Client: How does a minibinder hold on to a site where a few greasy side chains lie among charged and polar ones? The target is the bacterial Nuclear protein SET, possibly just one domain of it.

Target sequence: MKKRLRNEHPLVIFKKSKIHGIGGFARADIQRGIRIIEYVGPKLAKAEAQAELEKQNSYIFTLDDDYDIDGSVEWNLARFINHGCQPNCEAEIDRDRIWILARRSIKAGEELTYNYSYDLDDYENRPCHCGAQGCVGYMVAERYFTRLRDRQKA

Starting binder: QFFDFEGWTLADFDEAIEELQRALKELEAQIDASDDDDDELILEYIEAMLEYDRVMRAYRALRRQ

Computed backbone of the complex, before any changes:
């Protein structure tokens, strides 16, 4: 019997987000460094992952030089954790697993965010409404923030 | 909620997309009218979003042919 989705993760509750669609929120205070939830899915070789990206699969997560994770499976609720420009979480890769972990203390009720780390290719198609101070307006890796802010001043 | 999409035409996709868009709008209105802790509505909305994503990816794959 196939298990139904449940909103019962011990650290995260999923609900409507002010950022985008559904978001993940802290159920309780979370200390810095805690691994909150795993981003899960089939491991794909780069050629297979590229084919999925061409179908506009938005849930392909880079694992290493050889593989990506396809997080588009229905049991990967971590797919609903939103991007933030000043995030309280970060993604950590450990032994072929992807963890969303607290990069600082997080109070109960805060929305969990991490930087999705996208390149500048077609960045205008990925607007960001995270509301963070200094938001660059688009979902791009932090290393591009200065370049994007410079473009916006021009 | 499983679609295999075998033999679907563009018209089949258009109909499914319109139905899912209407369902998503209705669920959003219900969620907005309720408190944020209605897990049943949230899970129903998530399931509809997942199905919409599946339909859209198959639709885009067909159009690329």
């Amino acid at each position: 019997m196939k298990k139904r989705l449940r909103n019962e993760h011990p650290l995260v509750i999923f609900k409507k987000s002010k950022i985008h669609g559904i978001g993940g929120f802290a159920r309780a205070d979370i200390q810095r460094g805690i691994r909150i939830i795993e981003y899960v899915g089939p491991k794909l070789a780069k050629a297979e992952a590229q084919a999925e990206l061409e179908k506009q699969n938005s849930y392909i997560f880079t694992l290493d030089d050889d593989y990506d994770i396809d997080g588009s499976v229905e049991w990967n609720l971590a797919r609903f954790i939103n991007h933030g420009c000043q995030p309280n979480c970060e993604a950590e890769i450990d032994r072929d697993r992807i963890w969303i972990l607290a990069r600082r203390s997080i109070k109960a009720g805060e929305e969990l965010t991490y930087n999705y780390s996208y390149d500048l290719d077609d960045y205008e198609n990925r607007p960001c409404h995270c509301g963070a101070q200094g938001c660059v307006g688009y979902m791009v890796a932090e290393r591009y923030f200065t370049r994007l802010r410079d473009r916006q001043k021009a | 909620q499983f679609f295999d999409f075998e033999g679907w035409t563009l018209a089949d996709f258009d109909e499914a997309i319109e139905e899912l868009q209407r369902a998503l709008k209705e669920l959003e209105a219900q969620i907005d009218a309720s408190d944020d802790d209605d897990d049943e509505l949230i899970l129903e909305y998530i399931e509809a979003m997942l199905e919409y994503d599946r339909v859209m990816r198959a639709y885009r794959a067909l159009r690329r042919q």

Consultant: It has to cover the nonpolar surface while accommodating the charges nearby. This 65-residue binder mainly uses its second helix, which lies across target L5, I22 and F80 and reaches polar residues such as Q56 and R79. All structures and binding effects discussed here are computed predictions, not laboratory measurements.

Client: The first mutant has I42->V and E47->A. Binder I42 rests against target K15, and binder E47 against target L5. What happens?

Consultant: It ranks worse, so the starting design remains the parent sequence, the best so far and the base for further edits. No reliable binding pose emerges. Shortening both side chains probably removes useful surface, but their effects can't be separated.

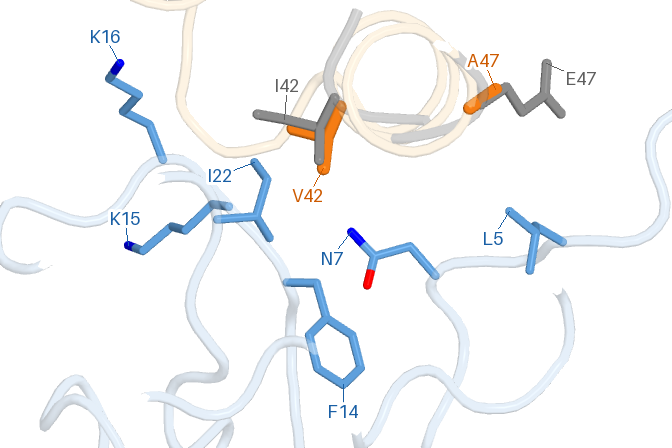
Binder edits I42->V and E47->A near target L5 and K15, with old side chains gray, new ones orange and target residues blue. Throughout, dashed lines are the polar contacts of just the one model drawn; the text follows the consensus of the predictions, so the two can differ.

Client: What about L50->I? Binder L50 touches target E74, R79 and F80.

Consultant: That is predicted to strengthen binding, and I50 joins the parent sequence. It keeps target E74 and F80 but loses R79, so the contacts alone don't explain the gain. Isoleucine branches closer to the backbone and may fit this spot more snugly.

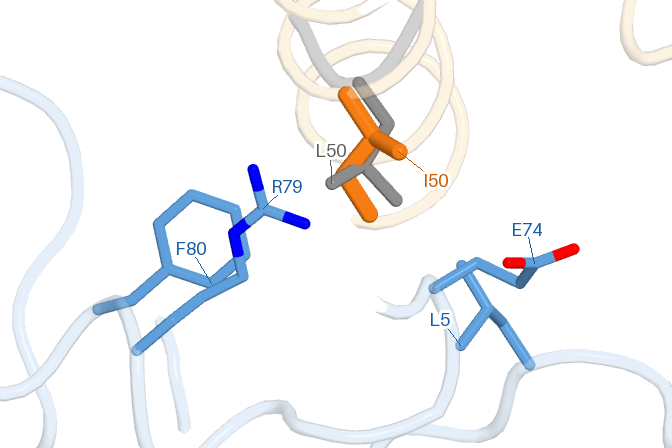
Binder edit L50->I beside target E74, R79 and F80.

Client: Next come L43->V and I46->M. Binder L43 lies along target L5, R6 and N7, while binder I46 meets target I22 and F80.

Consultant: The pair ranks better, and both edits are kept. V43 touches only target L5, while M46 adds target F14 to I22 and F80. Binder I42 also gains F14, and binder I50 recovers target R79. Methionine's flexible reach plausibly fills out this nonpolar patch, though neither edit is tested alone.

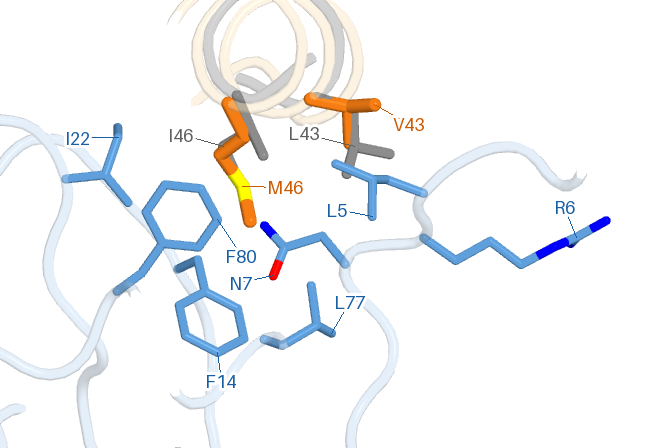
Binder edits L43->V and I46->M among target L5, F14, I22 and F80.

Client: And R60->N? The binder's arginine leans on target Q56 and hydrogen bonds to it.

Consultant: The ranking is essentially unchanged, and the parent sequence stays. N60 holds Q56 and adds a hydrogen bond to the backbone of target K55, while binder D53 gains one to target Y59. However, binder R57 loses its bonds to target E52 and S72 and sits near the like-charged target R79. Gains and losses may cancel.

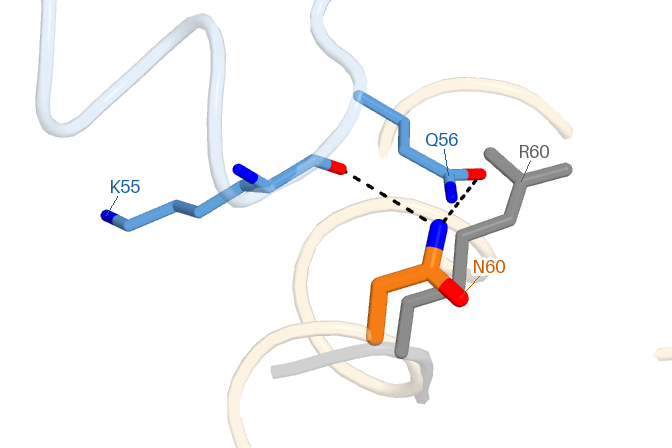
Binder edit R60->N next to target K55 and Q56.

Client: Suppose I42->E, I50->L and D53->Y come together. Binder I42 contacts target F14, K15 and I22; I50 contacts target E74, R79 and F80; and D53 forms a salt bridge with R79.

Consultant: This mutant ranks far worse and has no dependable pose. It puts a charge against nonpolar surface, reverses a favorable edit and removes a salt bridge, any of which could contribute.

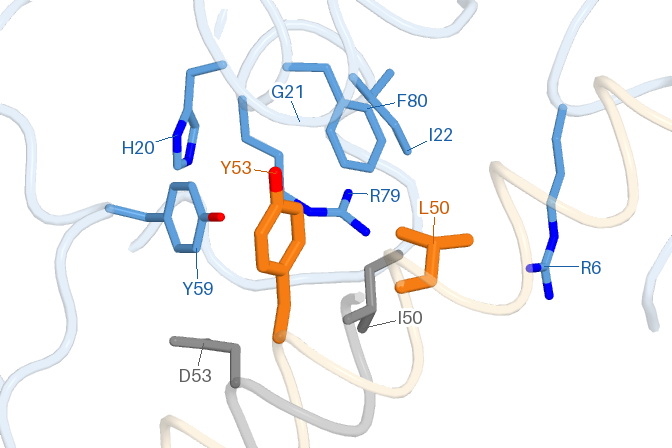
Binder edits I50->L and D53->Y with target Y59, R79 and F80.

Client: How about F2->L, M46->K and E47->Y? Binder F2, in a loop, touches target E74; M46 sits on target F14, I22 and F80; and E47 touches target L5.

Consultant: They are predicted to weaken binding greatly, and the binder can't be placed with confidence. My main suspect is lysine: it resembles methionine in shape, but burying its charge among nonpolar groups is costly.

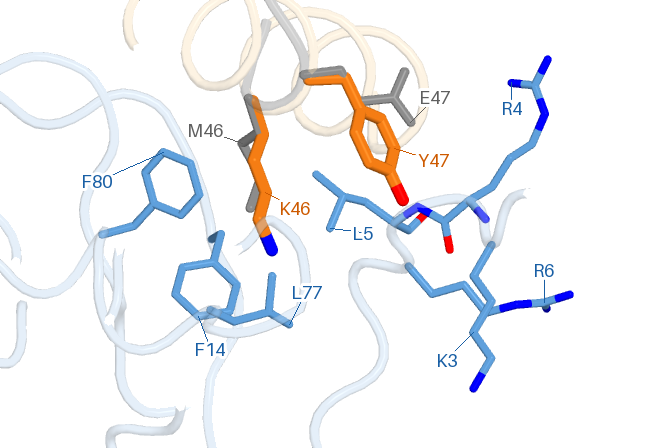
Binder edits M46->K and E47->Y, laid onto the parent sequence's pose, near target L5, F14 and F80.

Client: What if M46->K, at that same patch, comes with R60->P, which replaces the binder's partner for target Q56?

Consultant: That also ranks far worse, again without a trustworthy pose. The shared lysine looks more suspicious, but proline lacks the backbone hydrogen that a helix needs for bonding and could do its own damage.

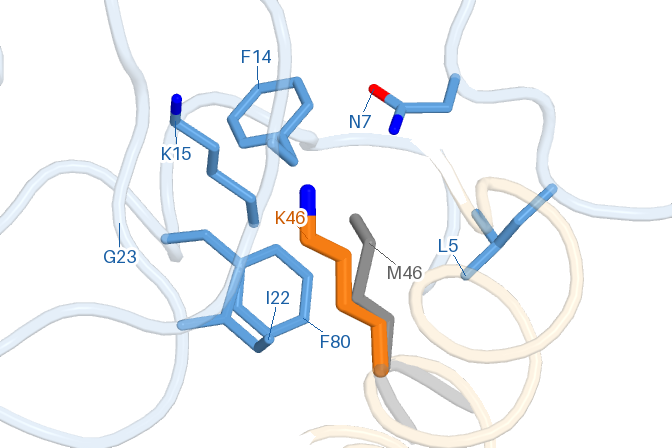
Binder edit M46->K, overlaid on the parent sequence's pose, facing target F14, I22 and F80.

Client: Take Q1->D, I42->H and I50->S. Binder Q1 only grazes target K2, whereas I42 covers target F14, K15 and I22, and I50 covers target E74, R79 and F80.

Consultant: The combination is computed to be highly unfavorable, leaving the pose uncertain. Making two nonpolar contact residues more polar probably matters more than altering the tip of the chain.

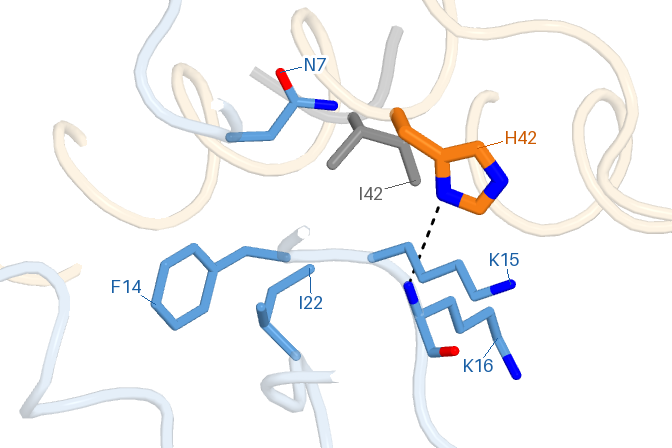
Binder edit I42->H beside target F14, K15 and I22.

Client: And Q1->E with M46->L? That changes the binder's light touch on target K2 and its contact with target F14, I22 and F80.

Consultant: It underperforms badly in silico. Binder E1 has no lasting contact, and L46 keeps I22 and F80 but misses F14. Being nonpolar may not be enough at position 46 without methionine's reach, although the other edit could share the blame.

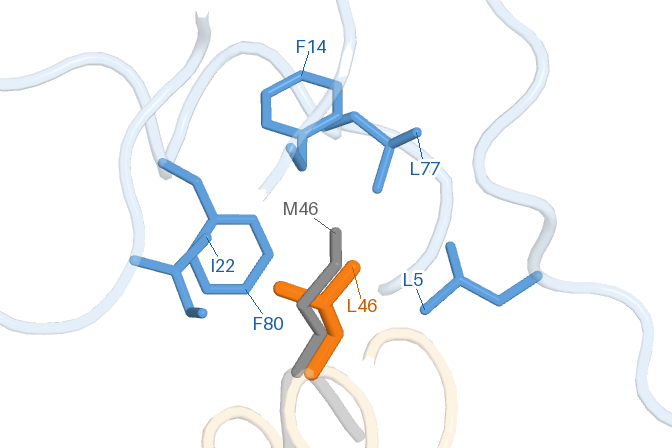
Binder edit M46->L against target F14, I22 and F80.

Client: What if M46->L at that patch is paired with M49->Y? Binder M49 rests on target I22 and F80.

Consultant: This is expected to hurt, so both methionines stay. L46 again misses target F14. Y49 keeps F80 and hydrogen bonds to target Y59 but leaves I22, and binder I50 loses target R79. The repeated loss of F14 supports the idea that reach matters.

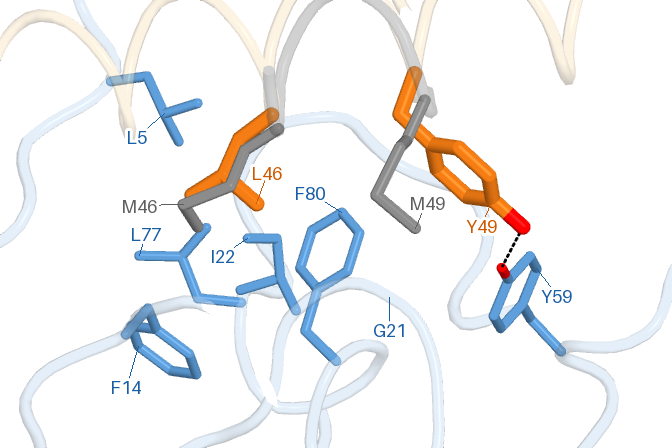
Binder edits M46->L and M49->Y near target F14, I22, Y59 and F80.

Client: What does D53->T do alone? The binder's aspartate pairs with target R79.

Consultant: It is predicted to weaken binding. T53 settles against target Y59, and binder V43 picks up target R4, but the salt bridge is gone. Since this is a single edit, it is good evidence that aspartate suits the position, most likely through its charge.

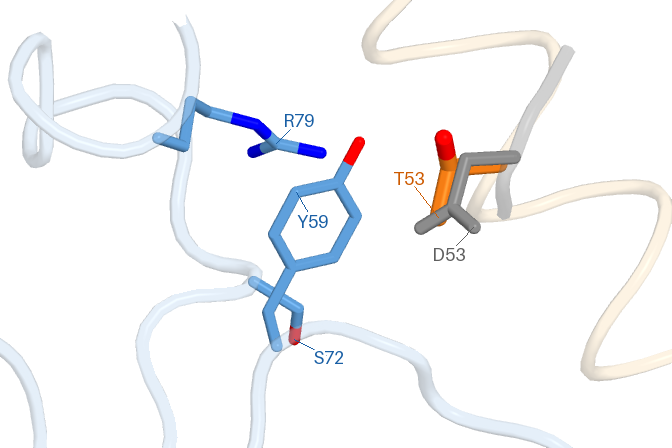
Binder edit D53->T with target Y59, S72 and R79.

Client: Consider E47->I, I50->L and R64->N. Binder E47 touches target L5; I50 touches target E74, R79 and F80; and R64 hydrogen bonds to the backbone of target E54.

Consultant: Together they rank far worse. I47 scarcely reaches L5, binder V43 loses it too, and N64 finds no stable partner. L50 retains its neighbors. A looser hold on target L5 may add to the cost of returning to leucine.

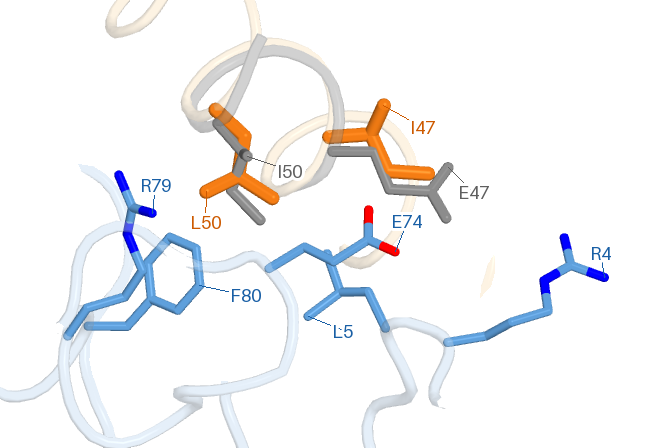
Binder edits E47->I and I50->L near target L5, E74, R79 and F80.

Client: How do F2->I and E47->P fare? The old residues contact target E74 and L5, respectively.

Consultant: They are expected to hurt a great deal. Binder I2 makes no persistent contact. P47 still touches L5, but binder V43 loses L5 and binder M49 loses target F80. Proline may distort the helix and so displace its neighbors.

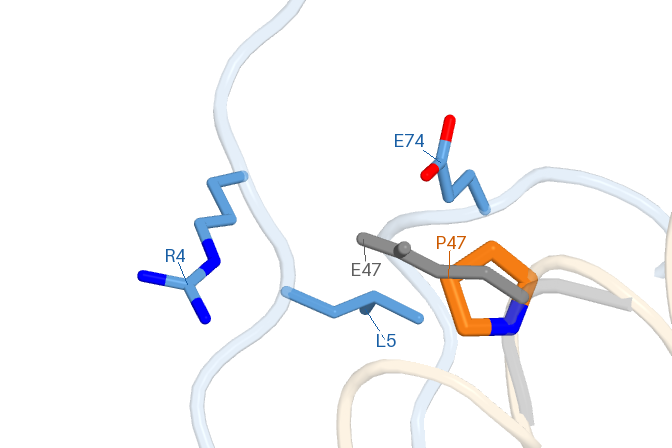
Binder edit E47->P beside target R4, L5 and E74.

Client: And I50->N with R60->L? Binder I50 lies against target E74, R79 and F80, and binder R60 bonds to target Q56.

Consultant: This mutant ranks far worse, with no convincing pose, and the parent sequence stands. Asparagine is probably a poor partner for the F80 ring, while leucine's side chain cannot hydrogen bond. Either could be responsible.

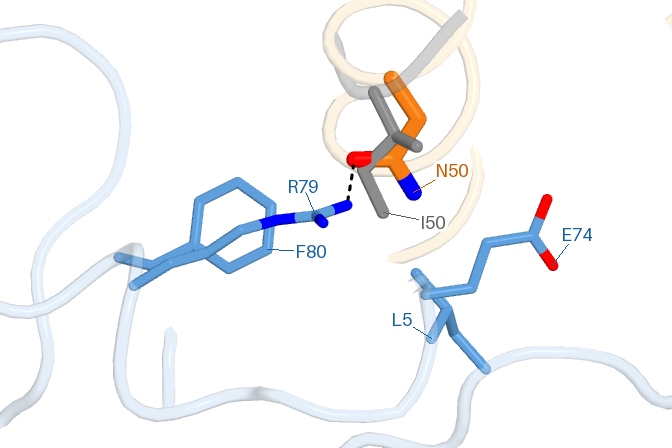
Binder edit I50->N facing target E74, R79 and F80.

Client: Now R54->K, R57->I and R60->N. Binder R54 has no regular partner. Binder R57 forms a salt bridge with target E52, hydrogen bonds to target S72 and touches target Q56 and N57. Binder R60 bonds to Q56.

Consultant: This outperforms the parent sequence in silico, and all three edits carry forward. K54 forms a salt bridge with target E74, and I57 nestles against target K55 and N57. N60 touches K55 and Q56 and bonds to the K55 backbone, while binder D53 gains a hydrogen bond to target Y59. R60->N alone is neutral, so the gain seems to need at least one companion edit. Replacing binder R57 may avoid the repulsion from target R79 suggested by that earlier mutant.

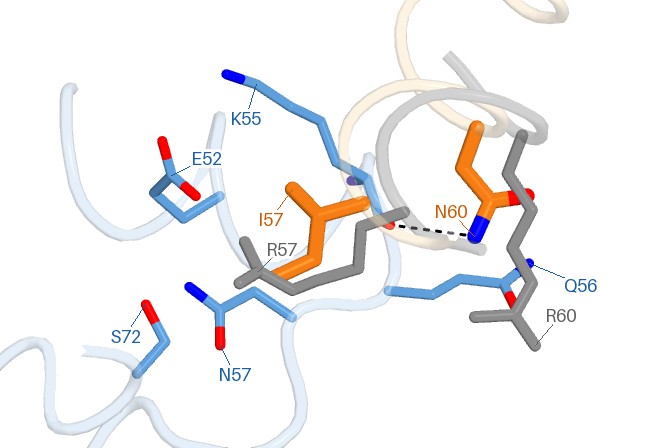
Binder edits R57->I and R60->N among target E52, K55, Q56 and N57.

Client: What about F2->R and A61->G? Binder F2 now lacks a steady contact, and binder A61 touches target K55.

Consultant: They rank about level with the parent sequence and aren't adopted. R2 stays unengaged, and G61 just brushes K55, suggesting that the alanine's contact contributes little.

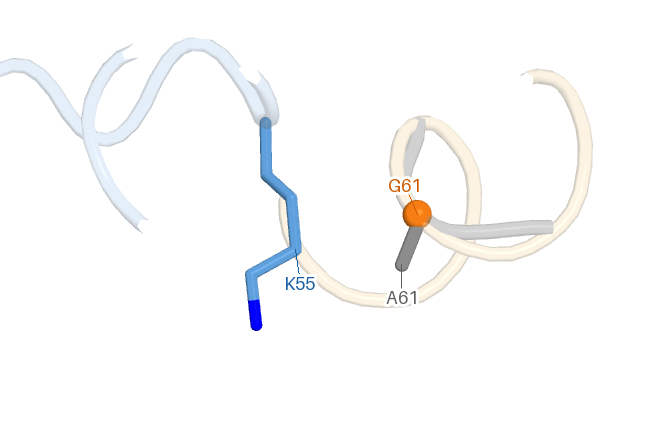
Binder edit A61->G next to target K55.

Client: And F2->R by itself, at that unengaged loop position?

Consultant: Predicted binding is about the same, so F2 stays. Arginine finds no lasting partner either, which probably explains why such different chemistry makes no difference.

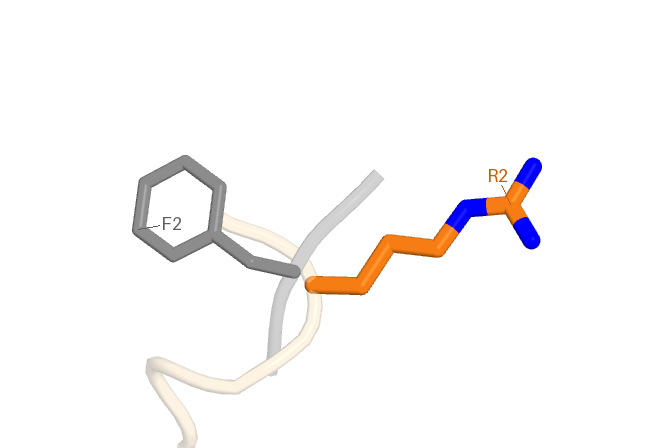
Binder edit F2->R, with no target residue near enough to draw.

Client: Try E40->R, E47->Y and R64->N. Binder E40 and E47 both form salt bridges with target R4, and E47 also touches target L5 and bonds to its backbone. Binder R64 pairs with target E54.

Consultant: The ranking hardly moves, and none is kept. Those salt bridges vanish and R40 has no consistent contact. Yet Y47 preserves both interactions with L5 and adds target E74, while N64 bonds to the E54 backbone. Either these outer charge pairs are dispensable or the new contacts compensate.

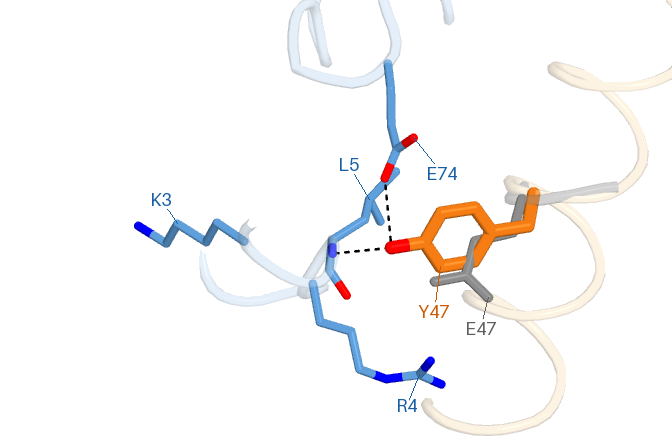
Binder edit E47->Y near target R4, L5 and E74.

Client: What does Y45->W do? The binder's tyrosine rests on target I22.

Consultant: It is computed to be roughly neutral, so Y45 remains. The larger ring reaches target G21 and F80 as well as I22. Binder V43 gains target R6, while binder E28 stops pressing against target K16. Covering more surface need not improve a prediction.

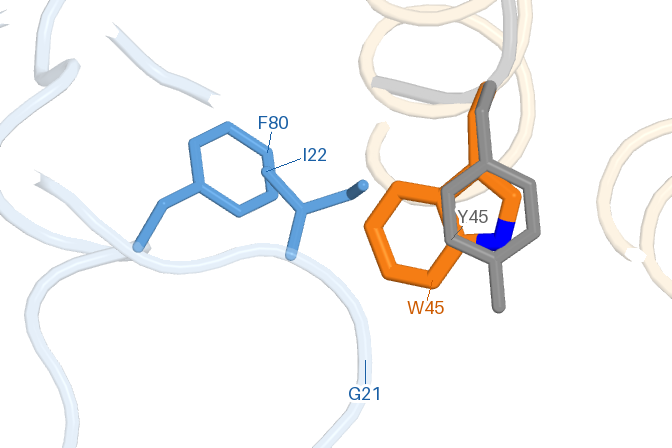
Binder edit Y45->W against target G21, I22 and F80.

Client: Which design comes out best overall?

Consultant: The one carrying L43->V, I46->M, L50->I, R54->K, R57->I and R60->N. It ranks far better than the start, and its interface is predicted with confidence.

Final binder: QFFDFEGWTLADFDEAIEELQRALKELEAQIDASDDDDDELIVEYMEAMIEYDKVMIAYNALRRQ

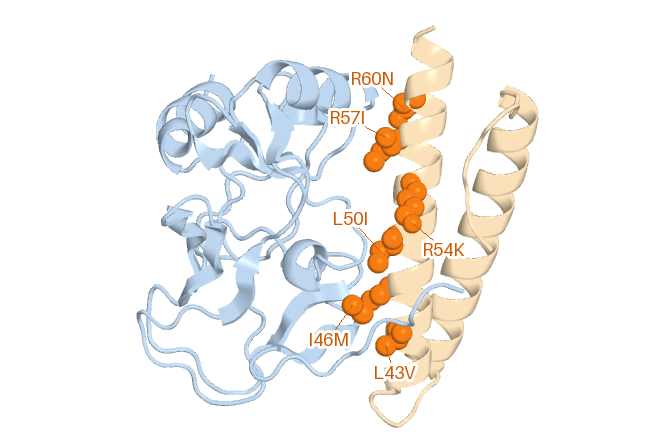
The whole final complex, with the target pale blue, the binder pale orange and side chains that differ from the start as orange spheres.

Client: So what does this target want from a binder?

Consultant: The predictions favor a nonpolar stripe along the binder's second helix, with I42, M46, M49 and I50 covering target F14, I22 and F80, and V43 on target L5. Methionine appears to suit position 46 because it reaches F14, and isoleucine outranks leucine at 50.

Around that stripe, they favor aspartate at binder position 53 for target R79, and a residue at 47 that maintains contact with target L5, as glutamate and tyrosine do. Binder K54, I57 and N60 are favored as a set, offering a positive charge to target E74, and nonpolar contact and a backbone hydrogen bond to target K55. Binder positions 2, 40, 45, 61 and 64 show some latitude.

The changes to avoid, judging mostly from combined edits, are charged or polar side chains at 42, 46 and 50, leucine at 46, loss of the acid at 53, and proline within the contact helix.